# Fitting a minibinder to the tail of a staphylococcal recombinase

A tyrosine sat at the very end of the target chain, the only aromatic residue in a site rich in leucine and methionine. The target was a recombinase family protein from Staphylococcus, possibly just one domain of it, and its partner was an 83-residue minibinder. Every structure and binding effect described here was computed, and none was measured.

Target sequence: MAKIGYARVSTKEQNLSSQIEYLKSQGVQESLIFTDKGVSGTISPYERNGFKKLLQKARGGDVLVVYKLDRISRKYDDVQKVIRGLQDEGLSFEIGGLPNINTGNELMDKAMTDMLLSLLGY

Starting binder: HPSLKQVFKDLLDMFFDALDEYAKQNGKDLDDLMKDPKAKKYEAQLKKIIDNITDDNDPIKEFNKFYKVQKKFFRRIQKLAAQ

In silico complex, binder last:
Amino acid sequence: MAKIGYARVSTKEQNLSSQIEYLKSQGVQESLIFTDKGVSGTISPYERNGFKKLLQKARGGDVLVVYKLDRISRKYDDVQKVIRGLQDEGLSFEIGGLPNINTGNELMDKAMTDMLLSLLGY
Amino acid sequence: HPSLKQVFKDLLDMFFDALDEYAKQNGKDLDDLMKDPKAKKYEAQLKKIIDNITDDNDPIKEFNKFYKVQKKFFRRIQKLAAQ
Repeated sequence: MAKIGYARVSTKEQNLSSQIEYLKSQGVQESLIFTDKGVSGTISPYERNGFKKLLQKARGGDVLVVYKLDRISRKYDDVQKVIRGLQDEGLSFEIGGLPNINTGNELMDKAMTDMLLSLLGY
Repeated sequence: HPSLKQVFKDLLDMFFDALDEYAKQNGKDLDDLMKDPKAKKYEAQLKKIIDNITDDNDPIKEFNKFYKVQKKFFRRIQKLAAQ
């Protein structure tokens, strides 16, 4: 089990270093931090070079750590696809500002994650 | 948009659906497990959180309260289902 980190900034954002420091503070090794610079949050995560490398590295039992949900995407459909796809591969998530859903049971974790994601669309 | 209270009522329904599926996977009937006084107490706590919700409340803060009780409730159901 490893913590893997993802950080992303658009061309106008200048906080990549802060996101990397946040990820390290959460226990992510620097060699397991993947980044996308100058990439809009509206671009599909699956089309981003840094996120693709993350997907190639991620394994079941790993924990994806991000600073905030919008580092994954500004589109809730994309957030849902990524979260559900990685949960199906056995990953869990730690997202800044949100509760960390971990009951130790896959069925309940998926259900509670779906509940949280529905609130984000409110 | 539905009210925030109605959204949380729907979340409670989703949670009970998940508890029901968990119980079935373990060869149990959730209605029988819900006879337990602690399980009834957790259900009442979730309903109390919902009753206190207004549209002025922060959805994430209310979910944090809700989730803490959900975790205890699920842990109790797991223990009952393992008997």

The binder's N-terminus met that tyrosine, Y122. Binder helices 1 and 4 lay against a target helix bearing M108, M112, M115 and L119, and helix 4 also touched the target loop from L98 to N105. Each trial made one or more swaps in the template, meaning the best design so far.

## Trial 1: A18V

Binder A18, in helix 1, rested against target M108. With valine engineered in, the binder was predicted to be a far looser partner, and the template stayed. No reliable bound arrangement emerged. Valine is bulkier than alanine and less comfortable in a helix, and either property may have mattered.

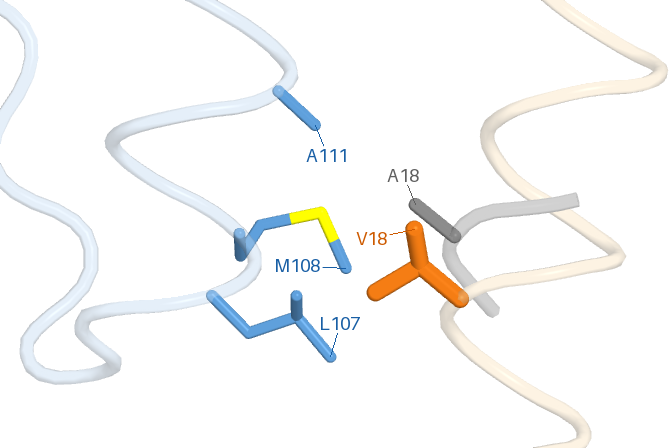
A18V beside target L107, M108 and A111, with the old side chain in gray, the new one in orange and target residues in blue. Here and below, any dashes link polar atoms that lie close in one sampled model; the description keeps to bonds found in a majority of the models.

## Trial 2: L11Y and F74M

Binder L11, in helix 1, touched target M115, while F74, in helix 4, covered target T103, N105 and M108. Predicted affinity fell steeply from the template's, and the pair was dropped. The binder's placement became uncertain. A polar hydroxyl near M115 or the loss of the ring at 74 could have been responsible.

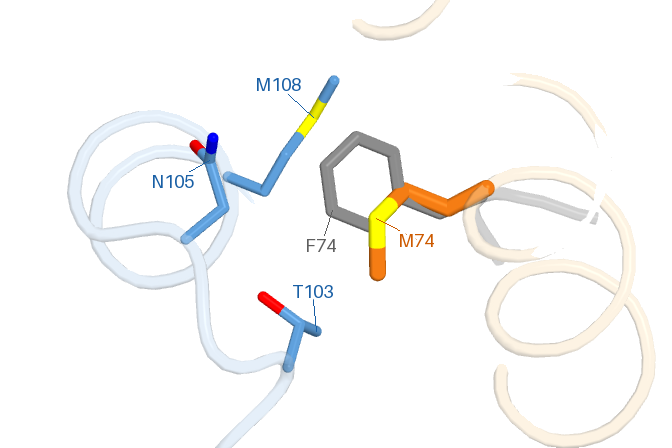
F74M with target T103, N105 and M108.

## Trial 3: Q70Y

Binder Q70 reached from helix 4 to target M112. When tyrosine was applied, modelled binding weakened sharply, so glutamine remained. There was no dependable complex to inspect, but a broad, rigid ring may have fitted poorly where a flexible chain had been.

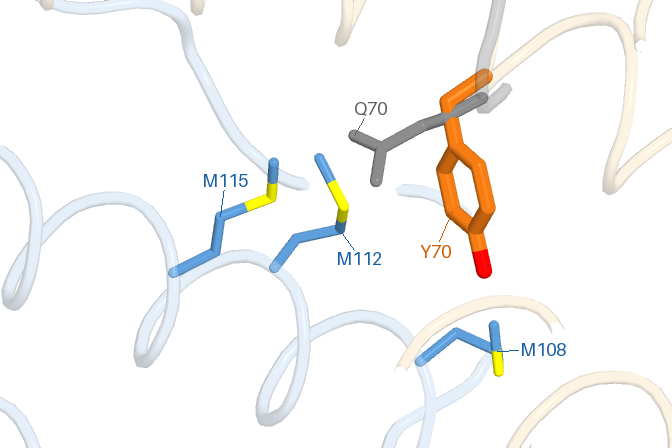
Q70Y among target M108, M112 and M115.

## Trial 4: S3L, F15L, F63W and Y67K

Binder S3 grazed target Y122, and F15 lay against M108, M112 and M115. In helix 4, F63 touched target P99, M115, L116 and L119, while Y67 met I101 and M112 and hydrogen-bonded to the backbone of N100 and N102.

Owing to these swaps, the predicted complex became much weaker, and all were discarded. The binder found no convincing position. Altering three well-connected aromatics at once probably dismantled the core of the interface, though no one swap could be blamed.

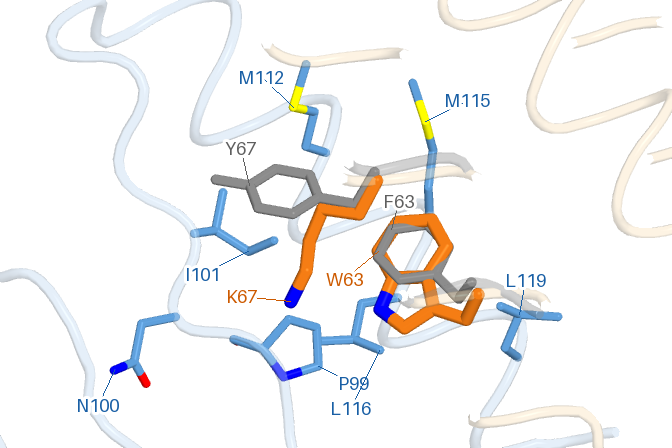
F63W and Y67K laid onto the earlier design's pose, near target P99, N100, I101, M112, M115, L116 and L119.

## Trial 5: D20E and N64K

Binder D20, in helix 1, had no lasting contact with the target, and N64, in helix 4, only brushed target P99. The binder carrying both swaps outperformed the template in predicted binding and took its place.

E20 still made no steady contact, but K64 settled against P99, as did binder Y67. Lysine's long hydrocarbon stem suits a proline ring, making it the likelier contributor, although it was not tested alone.

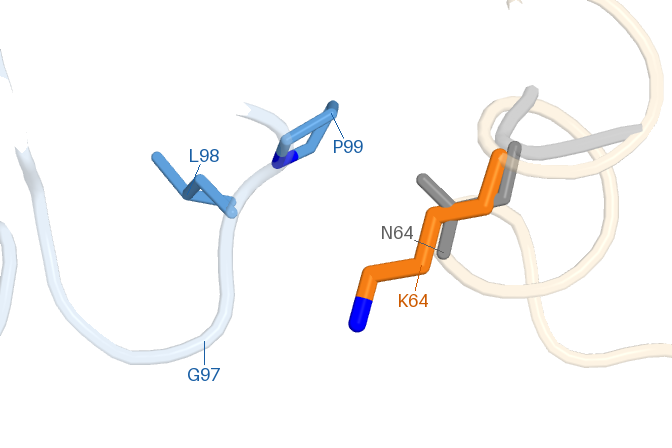
N64K next to target G97, L98 and P99.

## Trial 6: Q70R

The template still had Q70 against target M112. With arginine there, the target was expected to find the binder a much looser partner, and the swap was set aside. No trustworthy pose was obtained. A large charged group may have been hard to accommodate among the target's methionines.

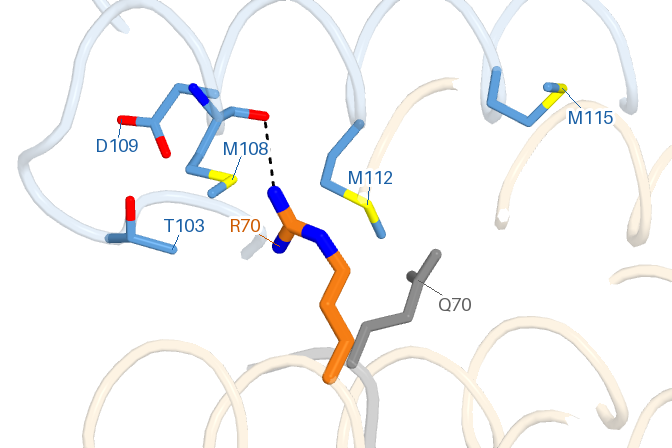
Q70R with target T103, M108, D109, M112 and M115.

## Trial 7: L4N and L11F

Binder L4 leaned on target Y122 and shared a backbone hydrogen bond with it, while L11 touched M115. Computed affinity showed a large decline, leaving the template in place. The complex was too uncertain to read. Asparagine may have stripped hydrophobic cover from Y122, but the ring at 11 could also have contributed.

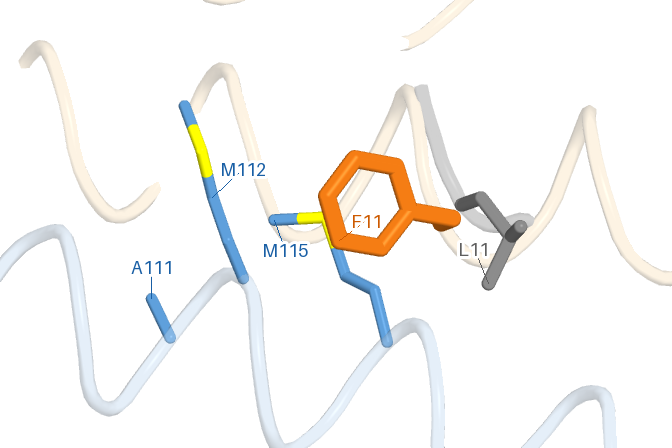
L11F laid onto the earlier design's pose, beside target A111, M112 and M115.

## Trial 8: M14P and A18V

In helix 1, binder M14 lay against target D114 and M115, and A18 against M108. With both swaps applied, predicted binding weakened, and neither was kept.

P14 had no steady contact, while V18 touched target L107 and M108. Binder Y22 lost target N105, and F63 picked up I101. Proline probably disturbed the helix, yet the setback was smaller than with A18V alone, which the contacts did not explain.

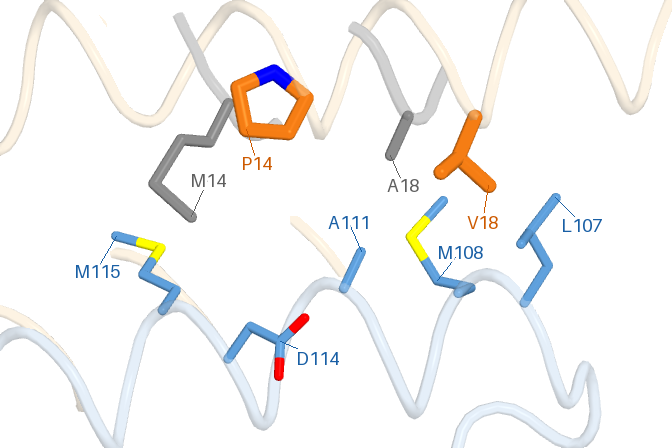
A18V and M14P along target L107, M108, A111, D114 and M115.

## Trial 9: F8N

Binder F8, in helix 1, rested on target L119. Owing to the asparagine, the modelled complex weakened, and phenylalanine stayed.

N8 held no steady contact. Binder F15 lost target M115, and Y67 lost P99 and its hydrogen bond to N100. Binder L19, P59 and F63 gained target M108, L120 and I101, respectively. The shuffle suggested that the ring had helped seat the whole binder, a job a small polar side chain could not do.

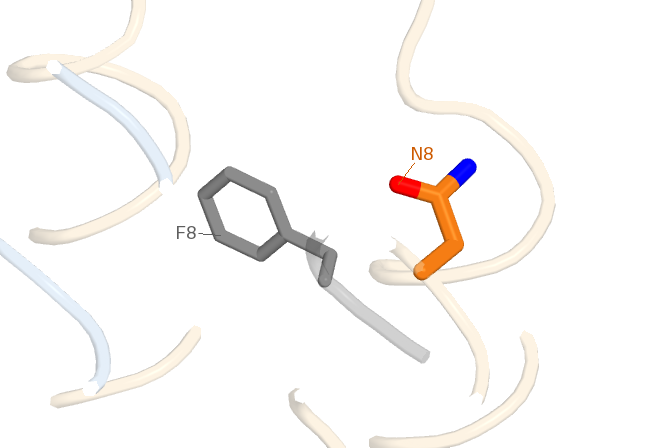
F8N, with the old binder laid onto the new pose and no target residue close enough to draw.

## Trial 10: L11W

Binder L11 again began against target M115. The tryptophan variant fell far short of the template in predicted binding and went no further. It had no well-defined pose, perhaps because the double ring was too large for the space.

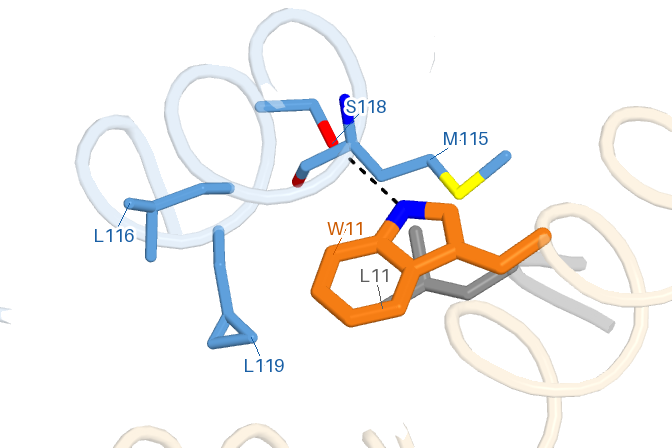
L11W near target M115, L116, S118 and L119.

## Trial 11: L11F and F15Y

Binder L11 and F15 shared target M115, with F15 also touching M108 and M112. With both swaps built in, the binder was predicted to be about as tight a partner as before, so the template was retained.

F11 reached target M115 and L119, while Y15 kept M108 and M112 but left M115. Binder L19 gained target M108, M14 lost D114, and Y67 lost P99. Gains and losses apparently balanced. Phenylalanine could therefore fit at 11, at least beside Y15, which cast more suspicion on L4N in trial 7.

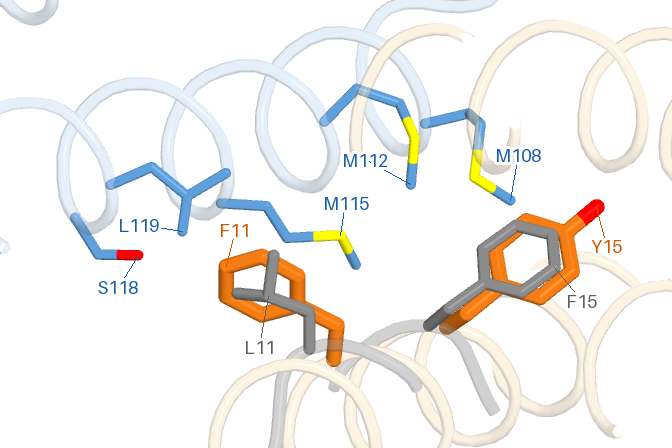
F15Y and L11F with target M108, M112, M115, S118 and L119.

## Trial 12: A81I

Binder A81, near the end of helix 4, made no regular contact with the target. Expected affinity showed no real departure from the template's, and the swap was not adopted. I81 also stayed clear of the target, so its extra hydrophobic surface presumably had nothing to bury against.

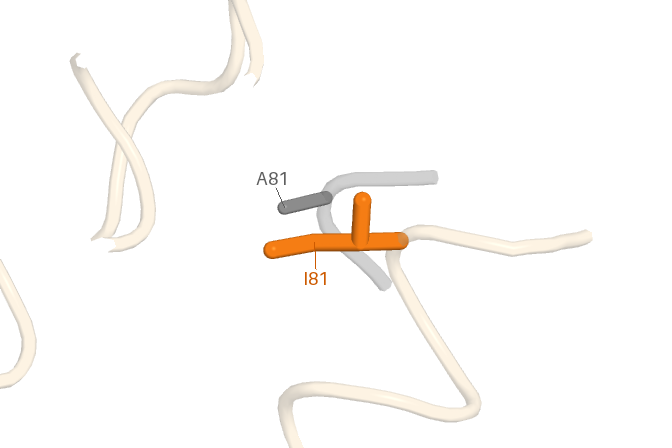
A81I, with no target residue near enough to draw.

## Trial 13: H1M and F63V

Binder H1 touched target Y122, and F63 bridged P99 in the target's loop and M115, L116 and L119 in its helix. When these swaps were applied, computed binding weakened greatly, and both were rejected. No credible pose remained. Valine was probably too short to span that gap, though H1M may have shared the blame.

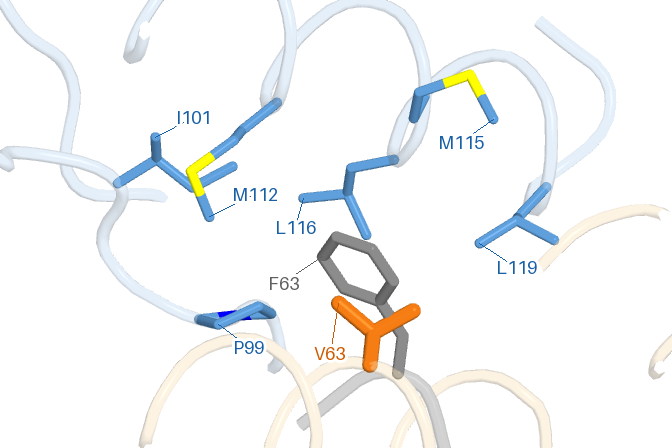
F63V facing target P99, I101, M112, M115, L116 and L119.

## Trial 14: P59K

In the template, binder P59 in helix 4 sat against target Y122. Owing to the lysine, the predicted complex strengthened, and this variant became the template.

K59 lay along target L119 and hydrogen-bonded to the backbone of L119, L120 and Y122. Carbonyl oxygens are left exposed where a helix ends, and lysine's positive tip likely capped them, something proline cannot do.

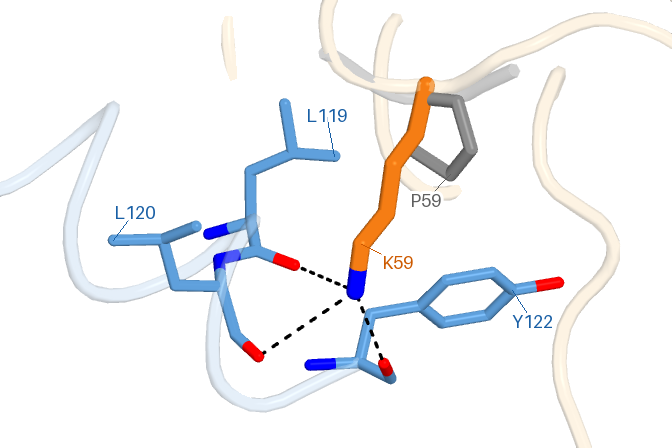
P59K at target L119, L120 and Y122.

## Trial 15: L19Q

Binder L19, in helix 1, only skimmed target M108. The glutamine variant badly underperformed the template in modelled binding, so leucine stayed. Q19 actually made fuller contact with M108, so the contacts did not account for the drop. Leucine may have been supporting the binder's own hydrophobic core.

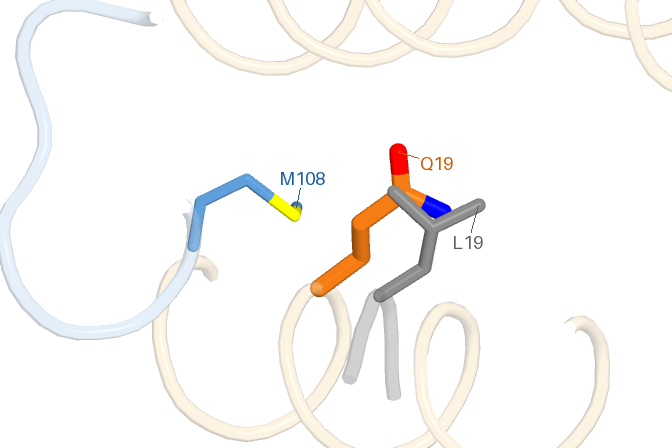
L19Q beside target M108.

## Trial 16: R75F

Binder R75, in helix 4, had no persistent partner on the target. With phenylalanine engineered in, the predicted grip was essentially unchanged, and the template stood. F75 did reach target T103, but a small polar residue at the rim probably offered the ring little.

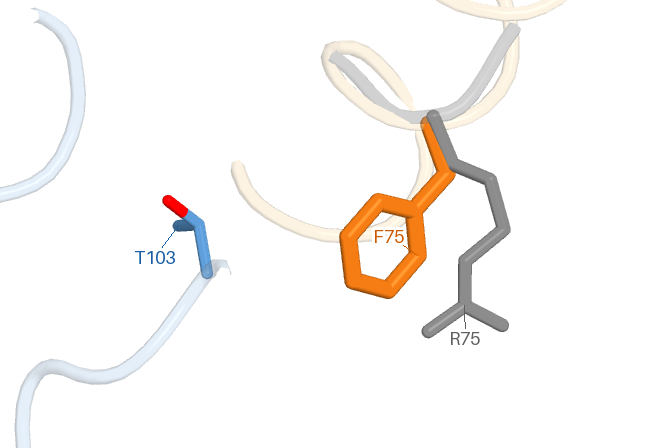
R75F next to target T103.

## Trial 17: M14Q, K28F, D31N and Q70M

Binder M14 touched target D114 and M115, and Q70 touched M112. K28, in a loop, and D31, in helix 2, had no steady contact. Predicted affinity improved on the template's, and all four swaps were carried forward.

Q14 kept only target M115, while F28 and N31 remained out of steady contact. M70 lay against both M112 and M115, and binder K71 gained a hydrogen bond to the backbone of target N102. Methionine is flexible and uncharged like glutamine, but greasier, so it plausibly suited this patch. Its share of the gain was not isolated.

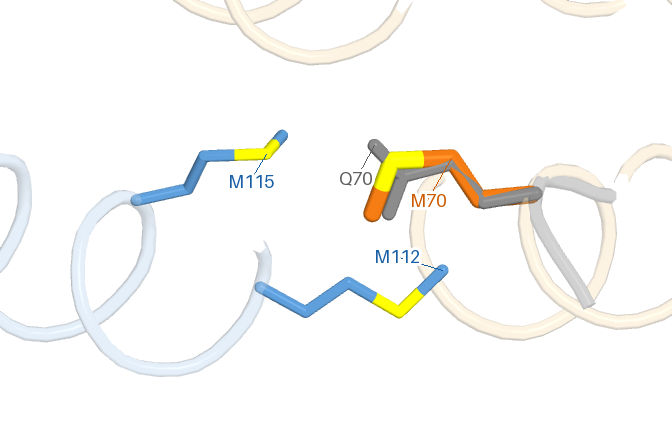
Q70M against target M112 and M115.

## Trial 18: P2W and M70D

Binder P2, in the N-terminal loop, shared a backbone hydrogen bond with target Y122, and M70 covered M112 and M115. With both swaps applied, binding was expected to weaken drastically, and the template was kept. The binder lacked a reliable placement. Burying aspartate against methionines was a likely cost, though tryptophan could also have upset the N-terminus.

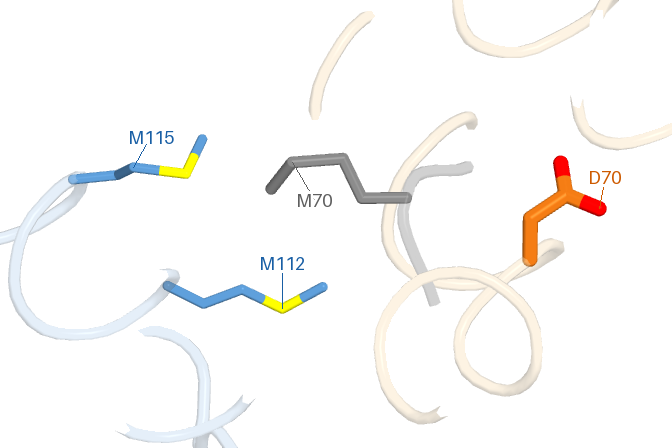
M70D laid onto the earlier design's pose, near target M112 and M115.

## What the target wants from a binder

The best design came from trial 17 and carried M14Q, D20E, K28F, D31N, P59K, N64K and Q70M. It had a confidently modelled interface and was predicted to bind far better than the starting binder.

Final binder: HPSLKQVFKDLLDQFFDALEEYAKQNGFDLNDLMKDPKAKKYEAQLKKIIDNITDDNDKIKEFKKFYKVMKKFFRRIQKLAAQ

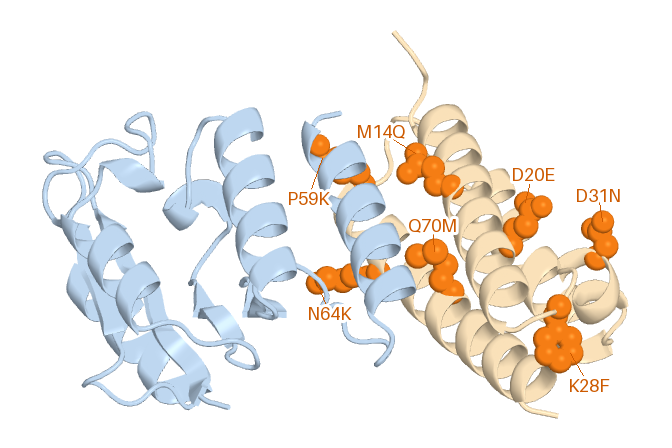
The final complex, with the target in pale blue, the binder in pale orange and side chains that differ from the start as orange spheres.

The predictions favored a closely fitted hydrophobic face against target M108, M112, M115 and L119. Binder F8, L11, F15, F63, Y67 and F74 carried it, although several were only changed in combination. Position 18 did best with small alanine, 19 with leucine, and 70 with a flexible, uncharged chain such as methionine.

At the edges, they favored side chains that could both pack and hydrogen-bond: K59 at the end of the target helix, and Y67 along the loop backbone. K64 added packing on target P99, and the binder's N-terminus, including L4, held Y122.

The predictions argued against small polar residues at 8 and probably 4, tryptophan and perhaps tyrosine at 11, valine at 18, glutamine at 19, proline within helix 1, and tyrosine or a charge at 70. Extra hydrophobic bulk at 75 or 81 brought no predicted benefit.